# Substitutions in an antibody Fv directed against an ASCH domain-containing protein

The target was an ASCH domain-containing protein from the Microgenomates group, and the sequence used may represent a single domain of it.

Target sequence: MDKQSNVIGFAPNLVPLIKKGTKTLTYRVGDKYGYLKVGDKILFKNSENNKVVGELEITETNWTTFKDLPIDRQGHEIYPSKQAQKDTFKKYYKQDIKDNEPILVLGFKLLTLQKGN

Starting Fv sequence: VH: DVQLQESGPSLVKPSQTLSLTCSVTGDSISNWYWSWIRKFPGNRLEYMGYVLNDGNSYYNPSLKSRISITRDTSKNQYYLDLNSVTTEDTATYYCANVNLDYWGQGTLVTVSA VL: DIVLTQSPATLSVTPGNSVSLSCRASQSIKFPLHWYQQKSHESPRLLIKFASQLESGIPSRFSGSGSGTDFTLSINSVETEDFGMYFCQQAYQQPWTFGGGTKLEIK

Co-folded model of the target and the binder:
Amino acid sequence: MDKQSNVIGFAPNLVPLIKKGTKTLTYRVGDKYGYLKVGDKILFKNSENNKVVGELEITETNWTTFKDLPIDRQGHEIYPSKQAQKDTFKKYYKQDIKDNEPILVLGFKLLTLQKGN
Amino acid sequence: DVQLQESGPSLVKPSQTLSLTCSVTGDSISNWYWSWIRKFPGNRLEYMGYVLNDGNSYYNPSLKSRISITRDTSKNQYYLDLNSVTTEDTATYYCANVNLDYWGQGTLVTVSA
Amino acid sequence: DIVLTQSPATLSVTPGNSVSLSCRASQSIKFPLHWYQQKSHESPRLLIKFASQLESGIPSRFSGSGSGTDFTLSINSVETEDFGMYFCQQAYQQPWTFGGGTKLEIK
């Protein structure tokens, strides 16, 4: 896995939500995106085909724990329970997720779409 | 598998510009963000700044009017320019990725008349 | 700027004994507090991320703990290759800052 990246990926089903502006939050384990600050710009891609879709502006950066991470915050897809959230993170990161796991909360808005999108 | 190597002068006179190069192998510099750090005599470390893709940079406020970090993707290199140096800029200079996982070996630069 | 104060400045230890190194922050840090080792004539080496997450390839005798303003790096049964400088670093607020370091030396 890369230890840093200048592009941020989303599952294909989330890309339309970003374009509509209904998805404005993402939660990330580790420090891969820990360099980002409010006002920074980052390209985003469809993680299935690796095609760049557009550019986001960061509107929020906060560190929290998995325990304190909400399951139903506006701007993020909703988890039916804390255990469902844990299971999703375990599947994505292929590791156990402890209650005290540091979680980066990134808020964002769409700036531009790549030509042809 | 990413490797970084600093190069440049080991001696710079006061009031001149200190210019260093970081050569990167193992990946394209356009895939990563890059920083410079320095270690003064007496073991004090200072995070100098980083360059992001396409013109966005962060510089430590202690250096903001004197520092420039730039890159050349065709050479797979990025650069530090520090203007108007004094003897207080004598340090070992390191290049690193922005999250400080990969470091170069460091190069000592002495500022002396 | 967030000031990180490391203590002691120098710690003398006989190999085989255990030690703890302290890092205190001037304000609360929510998680990105990291530890580096630097041996003579080498670059810094990342040991621990987020106060307690040991990096791949780092011996298990190293561990970290703490939160908020008080952080500790522990080395269980110090080995001769462990002597050198140890730095804490915060990545919570720009500018990112380092502690002044603790020199671990043979007693």
């Amino acid at each position: 896995m890369d230890k840093q990246s200048n592009v941020i990926g989303f599952a294909p089903n989330l890309v339309p939500l970003i374009k509509k502006g209904t998805k404005t939050l993402t939660y990330r384990v580790g420090d891969k995106y820990g360099y980002l600050k409010v006002g920074d710009k980052i390209l985003f891609k469809n993680s299935e085909n690796n095609k760049v879709v557009g550019e986001l502006e960061i509107t929020e950066t906060n560190w929290t724990t998995f325990k304190d991470l909400p399951i139903d915050r506006q701007g993020h897809e909703i988890y039916p329970s804390k255990q469902a959230q844990k299971d999703t993170f375990k599947k994505y990161y292929k590791q156990d997720i402890k209650d005290n796991e540091p979680i980066l909360v990134l808020g964002f808005k769409l700036l531009t779409l790549q030509k042809g999108n | 598998d990413v490797q970084l190597q600093e190069s440049g002068p080991s001696l710079v006179k006061p009031s001149q510009t200190l210019s260093l190069t970081c050569s990167v192998t193992g990946d394209s510099i356009s895939n990563w963000y890059w920083s410079w750090i320095r270690k003064f005599p007496g073991n004090r470390l200072e995070y100098m700044g980083y360059v992001l893709n396409d013109g966005n940079s962060y510089y430590n406020p202690s250096l903001k009017s004197r520092i420039s970090i730039t890159r050349d993707t065709s050479k797979n290199q990025y650069y530090l320019d520090l203007n108007s140096v004094t003897t207080e800029d004598t340090a070992t200079y390191y290049c690193a990725n922005v999250n400080l996982d990969y470091w170069g070996q460091g190069t000592l630069v002495t500022v002396s008349a | 700027d967030i000031v990180l104060t490391q203590s002691p400045a120098t710690l003398s230890v006989t190999p085989g004994n255990s030690v703890s190194l302290s890092c205190r922050a001037s304000q609360s840090i929510k998680f990105p507090l990291h530890w580096y080792q630097q041996k003579s004539h080498e670059s810094p080496r990342l040991l621990i991320k987020f106060a307690s997450q040991l990096e791949s390839g780092i011996p298990s005798r190293f561990s970290g703990s703490g939160s908020g303003t008080d952080f500790t790096l522990s080395i269980n049964s110090v080995e001769t290759e462990d002597f050198g400088m140890y730095f804490c670093q915060q990545a919570y607020q720009q500018p990112w800052t380092f502690g002044g370091g603790t020199k671990l030396e043979i007693k």

The site comprised an N-terminal segment (K3 to N6), a loop between G30 and K37, a strand from N62 to T65, and the loop residues K98, N100 and E101 leading to P102. Binder residues carry the prefix H: (heavy chain) or L: (light chain), and target residues have none. Numbering is sequential along each chain and follows no antibody scheme. All structures and effects described here came from computational prediction, not measurement. Each round altered the best design so far, termed the parent, and was judged against it.

Round 1. H:V98Q, in CDR-H3, was predicted to destabilize the complex. The valine had rested against Y35 while its backbone hydrogen-bonded to Q4. The variant could not be placed reliably on the target, so its contacts were unknown. A longer, polar side chain may have fitted poorly beside the Y35 ring.

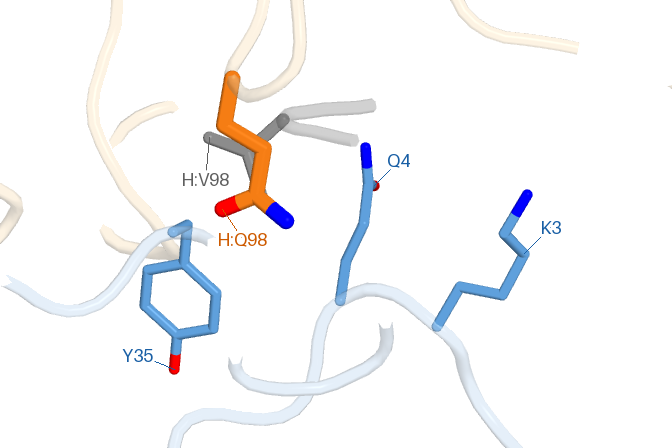
H:V98Q near target K3, Q4 and Y35, with the old side chain in gray, the new one in orange and target residues in blue. In every panel, a dashed line is a polar contact in that particular model; the discussion ignores those that don't recur across predictions.

Round 2. L:F50W, in CDR-L2, was expected to reduce affinity. The phenylalanine had lain against G30, D31, W63 and P102, where separate parts of the site meet. No dependable binding geometry emerged with tryptophan, whose larger ring may have exceeded the space available.

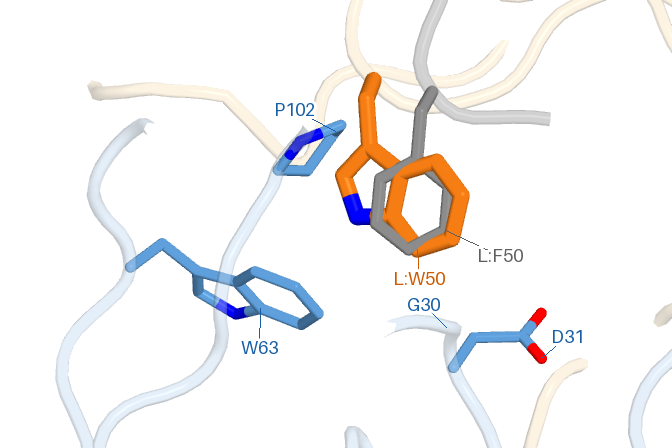
L:F50W with target G30, D31, W63 and P102.

Round 3. With H:Y33H, in CDR-H1, the modelled interface improved, and the variant became the parent. Histidine kept the tyrosine's packing against N6 and Y35 and added a hydrogen bond to Y35, although the backbone bond to Q4 disappeared. H:N97 and H:V98 also lost their bonds to Q4, while H:W32 reached K3, H:N99 bonded to the K32 backbone and H:D54 approached the like-charged E55. The smaller, polar ring may have engaged Y35 well enough to outweigh the losses at Q4.

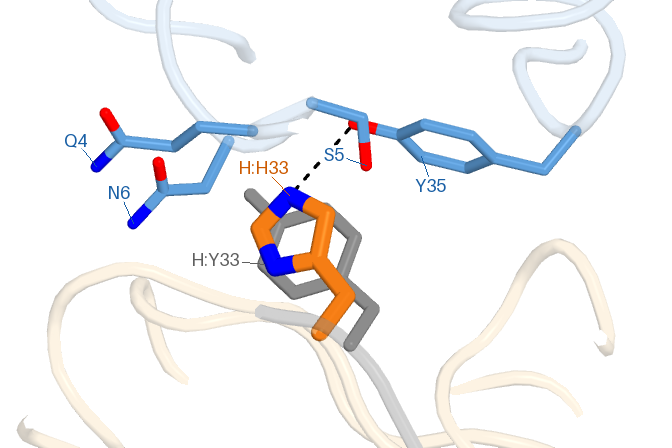
H:Y33H with target Q4, S5, N6 and Y35.

Round 4. L:F50K produced a large predicted loss. The variant's position on the target was too uncertain for contacts to be assigned. Although lysine could in principle pair with D31, a flexible, charged chain probably could not replace a flat ring against W63 and P102.

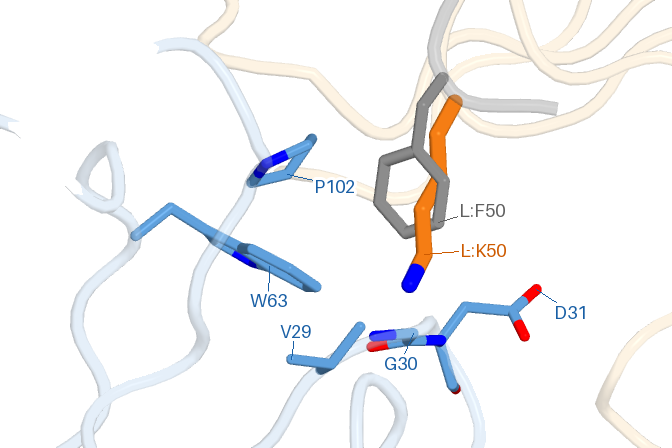
L:F50K, superimposed on the parent's pose, with target V29, G30, D31, W63 and P102.

Round 5. H:W32D, in CDR-H1, was predicted to stabilize the complex greatly and was carried forward. The tryptophan had leaned on K3, whereas the aspartate made no persistent contact. Elsewhere, H:N53 settled against S5, and H:D54 left the vicinity of E55 to pack against and hydrogen-bond with N6. The H:S30 backbone bond to N6 and the H:V98 contact with Y35 were lost. The benefit seemed indirect: removing the bulky ring may have let CDR-H2 engage the N-terminal segment.

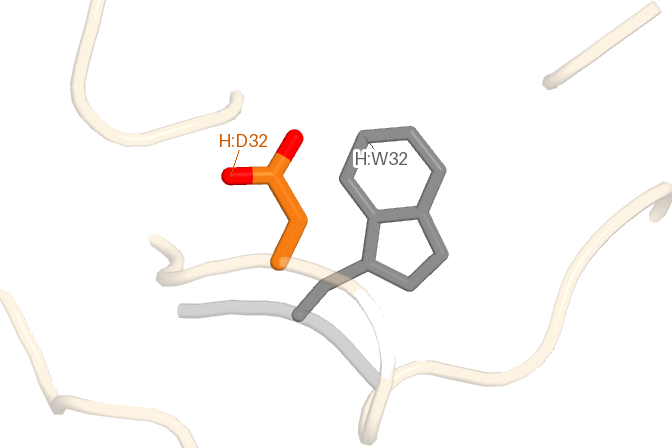
H:W32D, with the earlier binder superimposed on the variant's pose and no target residue near enough to be drawn.

Round 6. The modelled interface deteriorated sharply with H:N99R, in CDR-H3. The asparagine had touched D31 and hydrogen-bonded to its backbone. Arginine formed a salt bridge with D31, contacted Q4 and bonded to the D2 backbone, but the bond to the D31 backbone was gone, as was the packing of L:Q94 against K37. The added charge pair apparently did not compensate for a short amide fitted to the target's main chain.

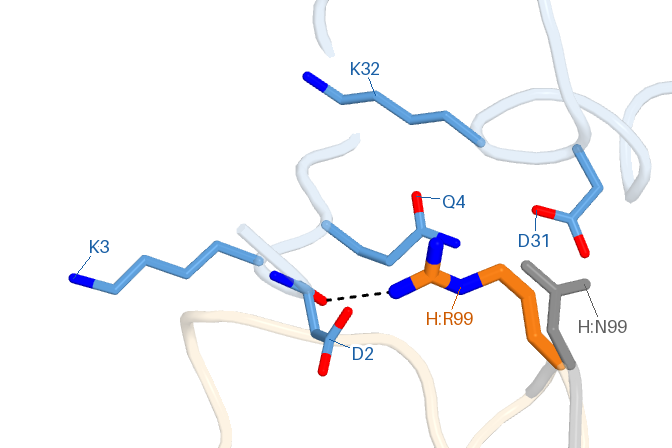
H:N99R with target D2, K3, Q4, D31 and K32.

Round 7. L:F50Y was expected to reduce affinity substantially. Tyrosine stayed against W63 and P102 and hydrogen-bonded to the D31 backbone, but lost the phenylalanine's packing with G30 and D31. Accommodating the hydroxyl may have pushed the ring away from this loop.

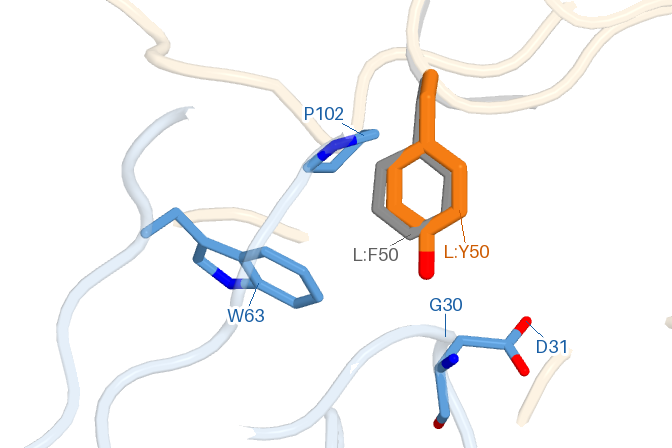
L:F50Y with target G30, D31, W63 and P102.

Round 8. A large predicted loss followed H:N99K. Lysine still touched D31 but made no bond to its backbone, and L:W96 lost contact with G34. Together with round 6, this suggested that long, basic side chains suited the position poorly despite the nearby acid, perhaps because they gave up that backbone bond.

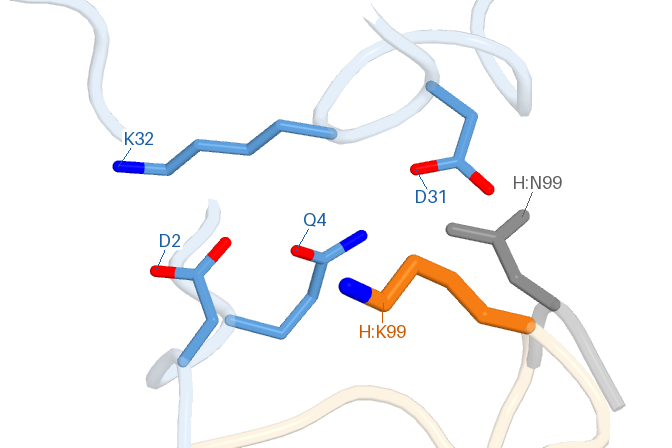
H:N99K with target D2, Q4, D31 and K32.

Round 9. L:Q53F + L:Q94H was expected to enhance affinity, and both substitutions entered the parent. In CDR-L2, L:Q53 had contacted only P102, whereas phenylalanine extended across N100, E101 and P102. In CDR-L3, histidine kept the contact with K37 and exchanged the glutamine's bond to the Y35 backbone for packing against Y35. Broader coverage by flat rings plausibly helped, but the contributions of the two substitutions could not be separated.

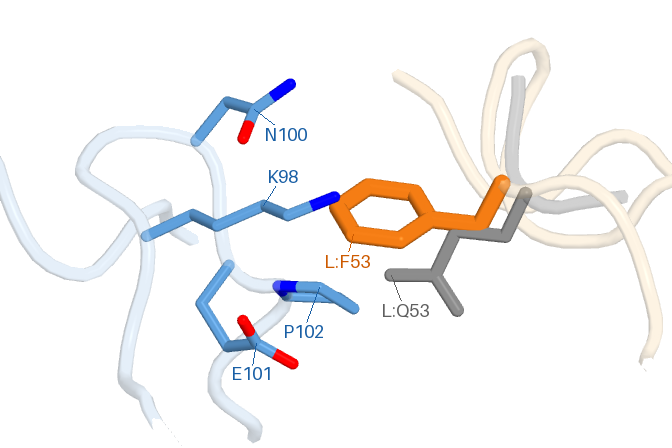
L:Q53F with target K98, N100, E101 and P102.

Round 10. L:F50Y, repeated on the new parent, was predicted to destabilize the complex severely. Tyrosine again traded packing with G30 and D31 for a bond to the D31 backbone. In addition, L:K30 lost its hydrogen bonds to N62 and the W63 backbone, while H:H33 gained contact with S5. The results for tryptophan, lysine and tyrosine together pointed to a close fit around an unsubstituted phenyl ring.

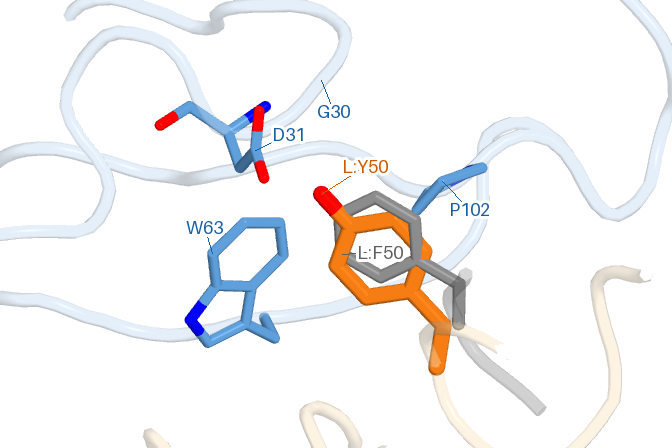
L:F50Y beside target G30, D31, W63 and P102.

Round 11. H:Y58N + H:V98T gave a predicted loss. Before and after substitution, the CDR-H2 residue only grazed K37 and the CDR-H3 residue only grazed Y35. H:H33 gained contact with S5. Both new side chains were more polar, but the contacts did not explain the result.

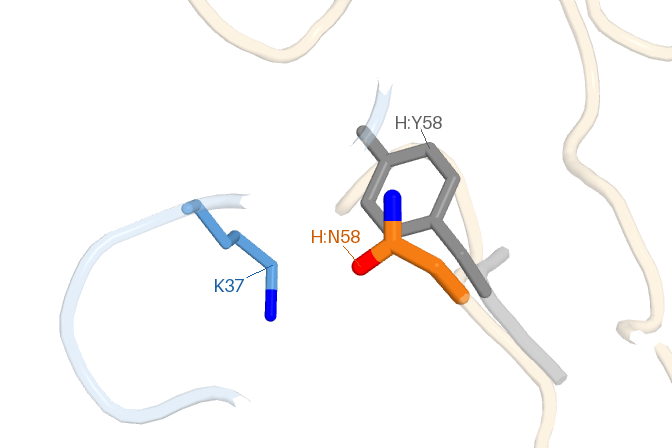
H:Y58N with target K37.

Round 12. With H:Y58W + L:K49H, the modelled interface deteriorated. Tryptophan, like the tyrosine before it, made only marginal contact with K37. The framework residue L:K49 had formed a salt bridge with D31, whereas the shorter, largely neutral histidine held no lasting contact. Loss of that bridge was the likelier cause, although neither substitution was tested alone.

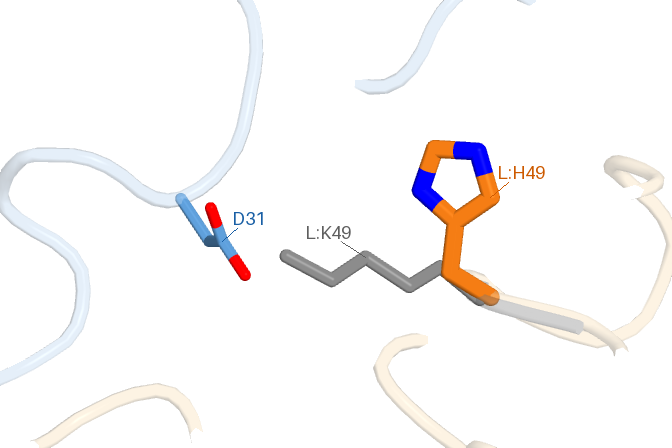
L:K49H with target D31.

Round 13. H:N53S + L:P32V was predicted to stabilize the complex, and the pair was retained. In CDR-H2, serine preserved the bond to the N6 backbone and replaced the asparagine's packing against S5 with a hydrogen bond. In CDR-L1, valine lay against W63, as proline had. The gain could have reflected the new bond, a better nonpolar fit at W63, or both.

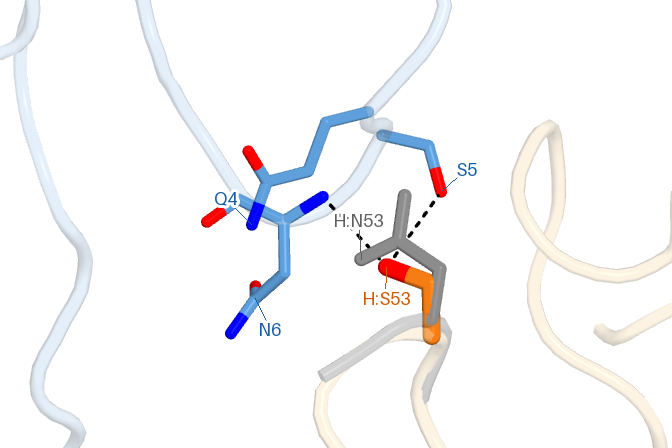
H:N53S with target Q4, S5 and N6.

Round 14. H:S30N + H:S53N left predicted affinity essentially unchanged, and the parent was kept. In CDR-H1, H:S30 had brushed K3, Q4 and S5, and asparagine brushed only Q4. The restored H:N53 returned to packing against S5 while still bonding to the N6 backbone. This hinted that the serine's bond to S5 mattered little, although the two substitutions could have offset each other.

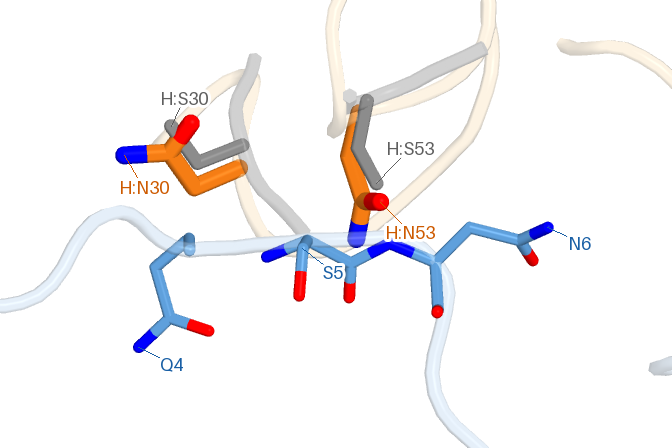
H:S30N + H:S53N with target Q4, S5 and N6.

Round 15. H:S30L brought neither a predicted gain nor a loss and was not adopted. Leucine made only glancing contact with Q4 and S5, much as serine had with K3 to S5. The position probably lay too near the rim of the interface for side-chain polarity to matter.

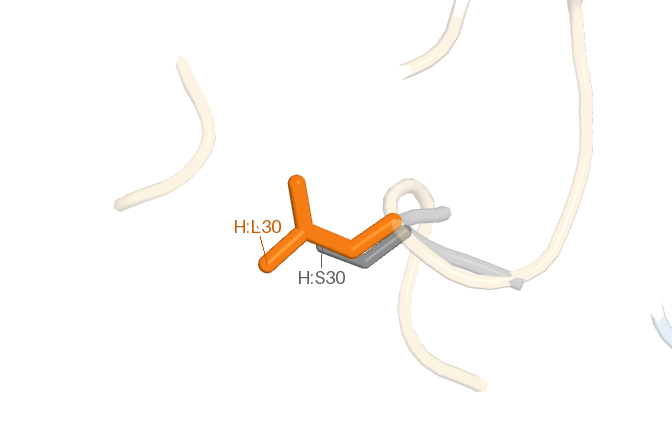
H:S30L, with no target residue near enough to be drawn.

Round 16. L:K30S, in CDR-L1, was predicted to be about neutral, so the parent stood. Lysine had packed against W63 and hydrogen-bonded to its backbone and to N62, whereas serine scarcely reached W63. Across the interface, H:D27 gained a salt bridge with K3 and the backbones of H:N31 and H:D32 bonded to that of Q4, while H:S53 lost its bond to S5. The new heavy-chain contacts may have balanced the losses at the strand.

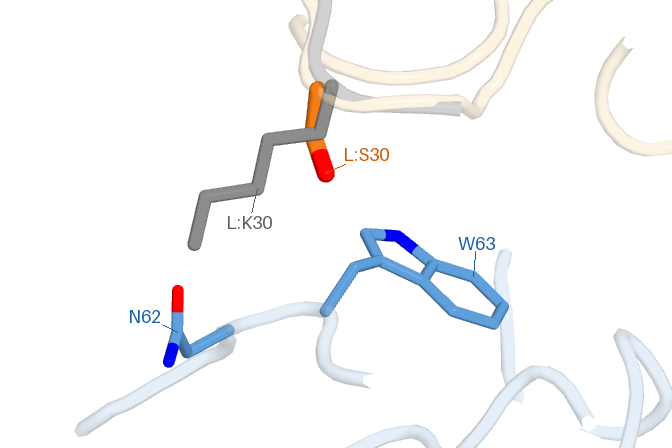
L:K30S with target N62 and W63.

Round 17. H:D32I + L:V32T was expected to reduce affinity and was set aside. In this parent the backbone of H:D32 bonded to S5, but isoleucine made no consistent contact. Threonine remained against W63, placing a hydroxyl where valine had a methyl group. L:K30 and L:Y92 lost their packing with W63, as did H:Y50 with Y35. Either substitution could have loosened the fit around these aromatic residues.

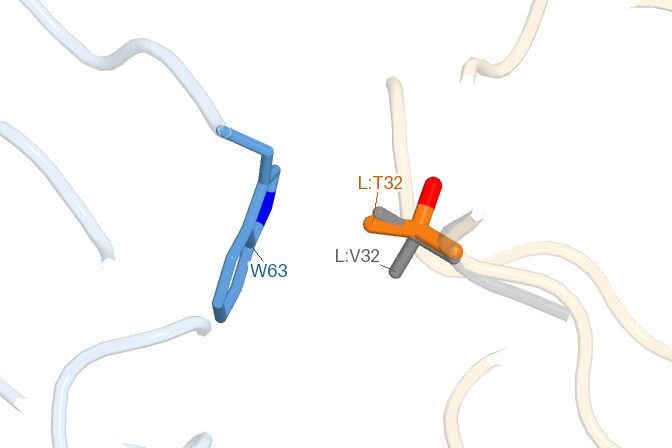
L:V32T with target W63.

The best design overall arose in round 13 and carried H:W32D + H:Y33H + H:N53S + L:P32V + L:Q53F + L:Q94H. It represented a large predicted gain over the starting Fv, and its interface was modelled with confidence.

Final Fv sequence: VH: DVQLQESGPSLVKPSQTLSLTCSVTGDSISNDHWSWIRKFPGNRLEYMGYVLSDGNSYYNPSLKSRISITRDTSKNQYYLDLNSVTTEDTATYYCANVNLDYWGQGTLVTVSA VL: DIVLTQSPATLSVTPGNSVSLSCRASQSIKFVLHWYQQKSHESPRLLIKFASFLESGIPSRFSGSGSGTDFTLSINSVETEDFGMYFCQQAYQHPWTFGGGTKLEIK

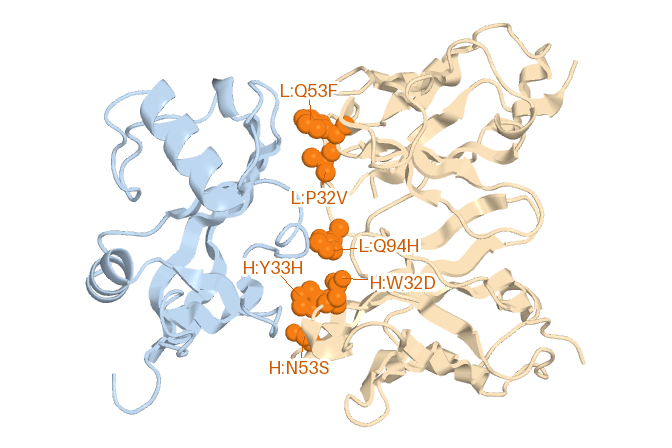
The whole final complex, with the target in pale blue, the binder in pale orange and side chains that differ from the start as orange spheres.

Overall, the predictions favored aromatic and nonpolar light-chain residues over the target's W63 and P102. Phenylalanine was the clear preference at L:50, accompanied by L:F31, L:V32, L:F53 and L:Y92. Y35 was surrounded by H:H33, H:Y50, H:L52, L:H94 and L:W96, with histidine preferred to tyrosine at H:33. Support for L:V32, L:F53 and L:H94 came only from paired substitutions, and several of their neighbors were never varied.

On the polar parts of the site, the predictions favored asparagine at H:99 for the D31 backbone and probably lysine at L:49 for its carboxylate. Short, polar residues suited S5 and N6: aspartate at H:32, serine or asparagine at H:53, and the unvaried H:D54. H:30 and L:30 tolerated the replacements tried. The predictions disfavored tryptophan at H:32, glutamine at H:98, long basic residues at H:99, and a larger, hydroxylated or charged side chain at L:50. At H:99 and L:50, a new salt bridge or hydrogen bond did not appear to repay the loss of an existing close fit.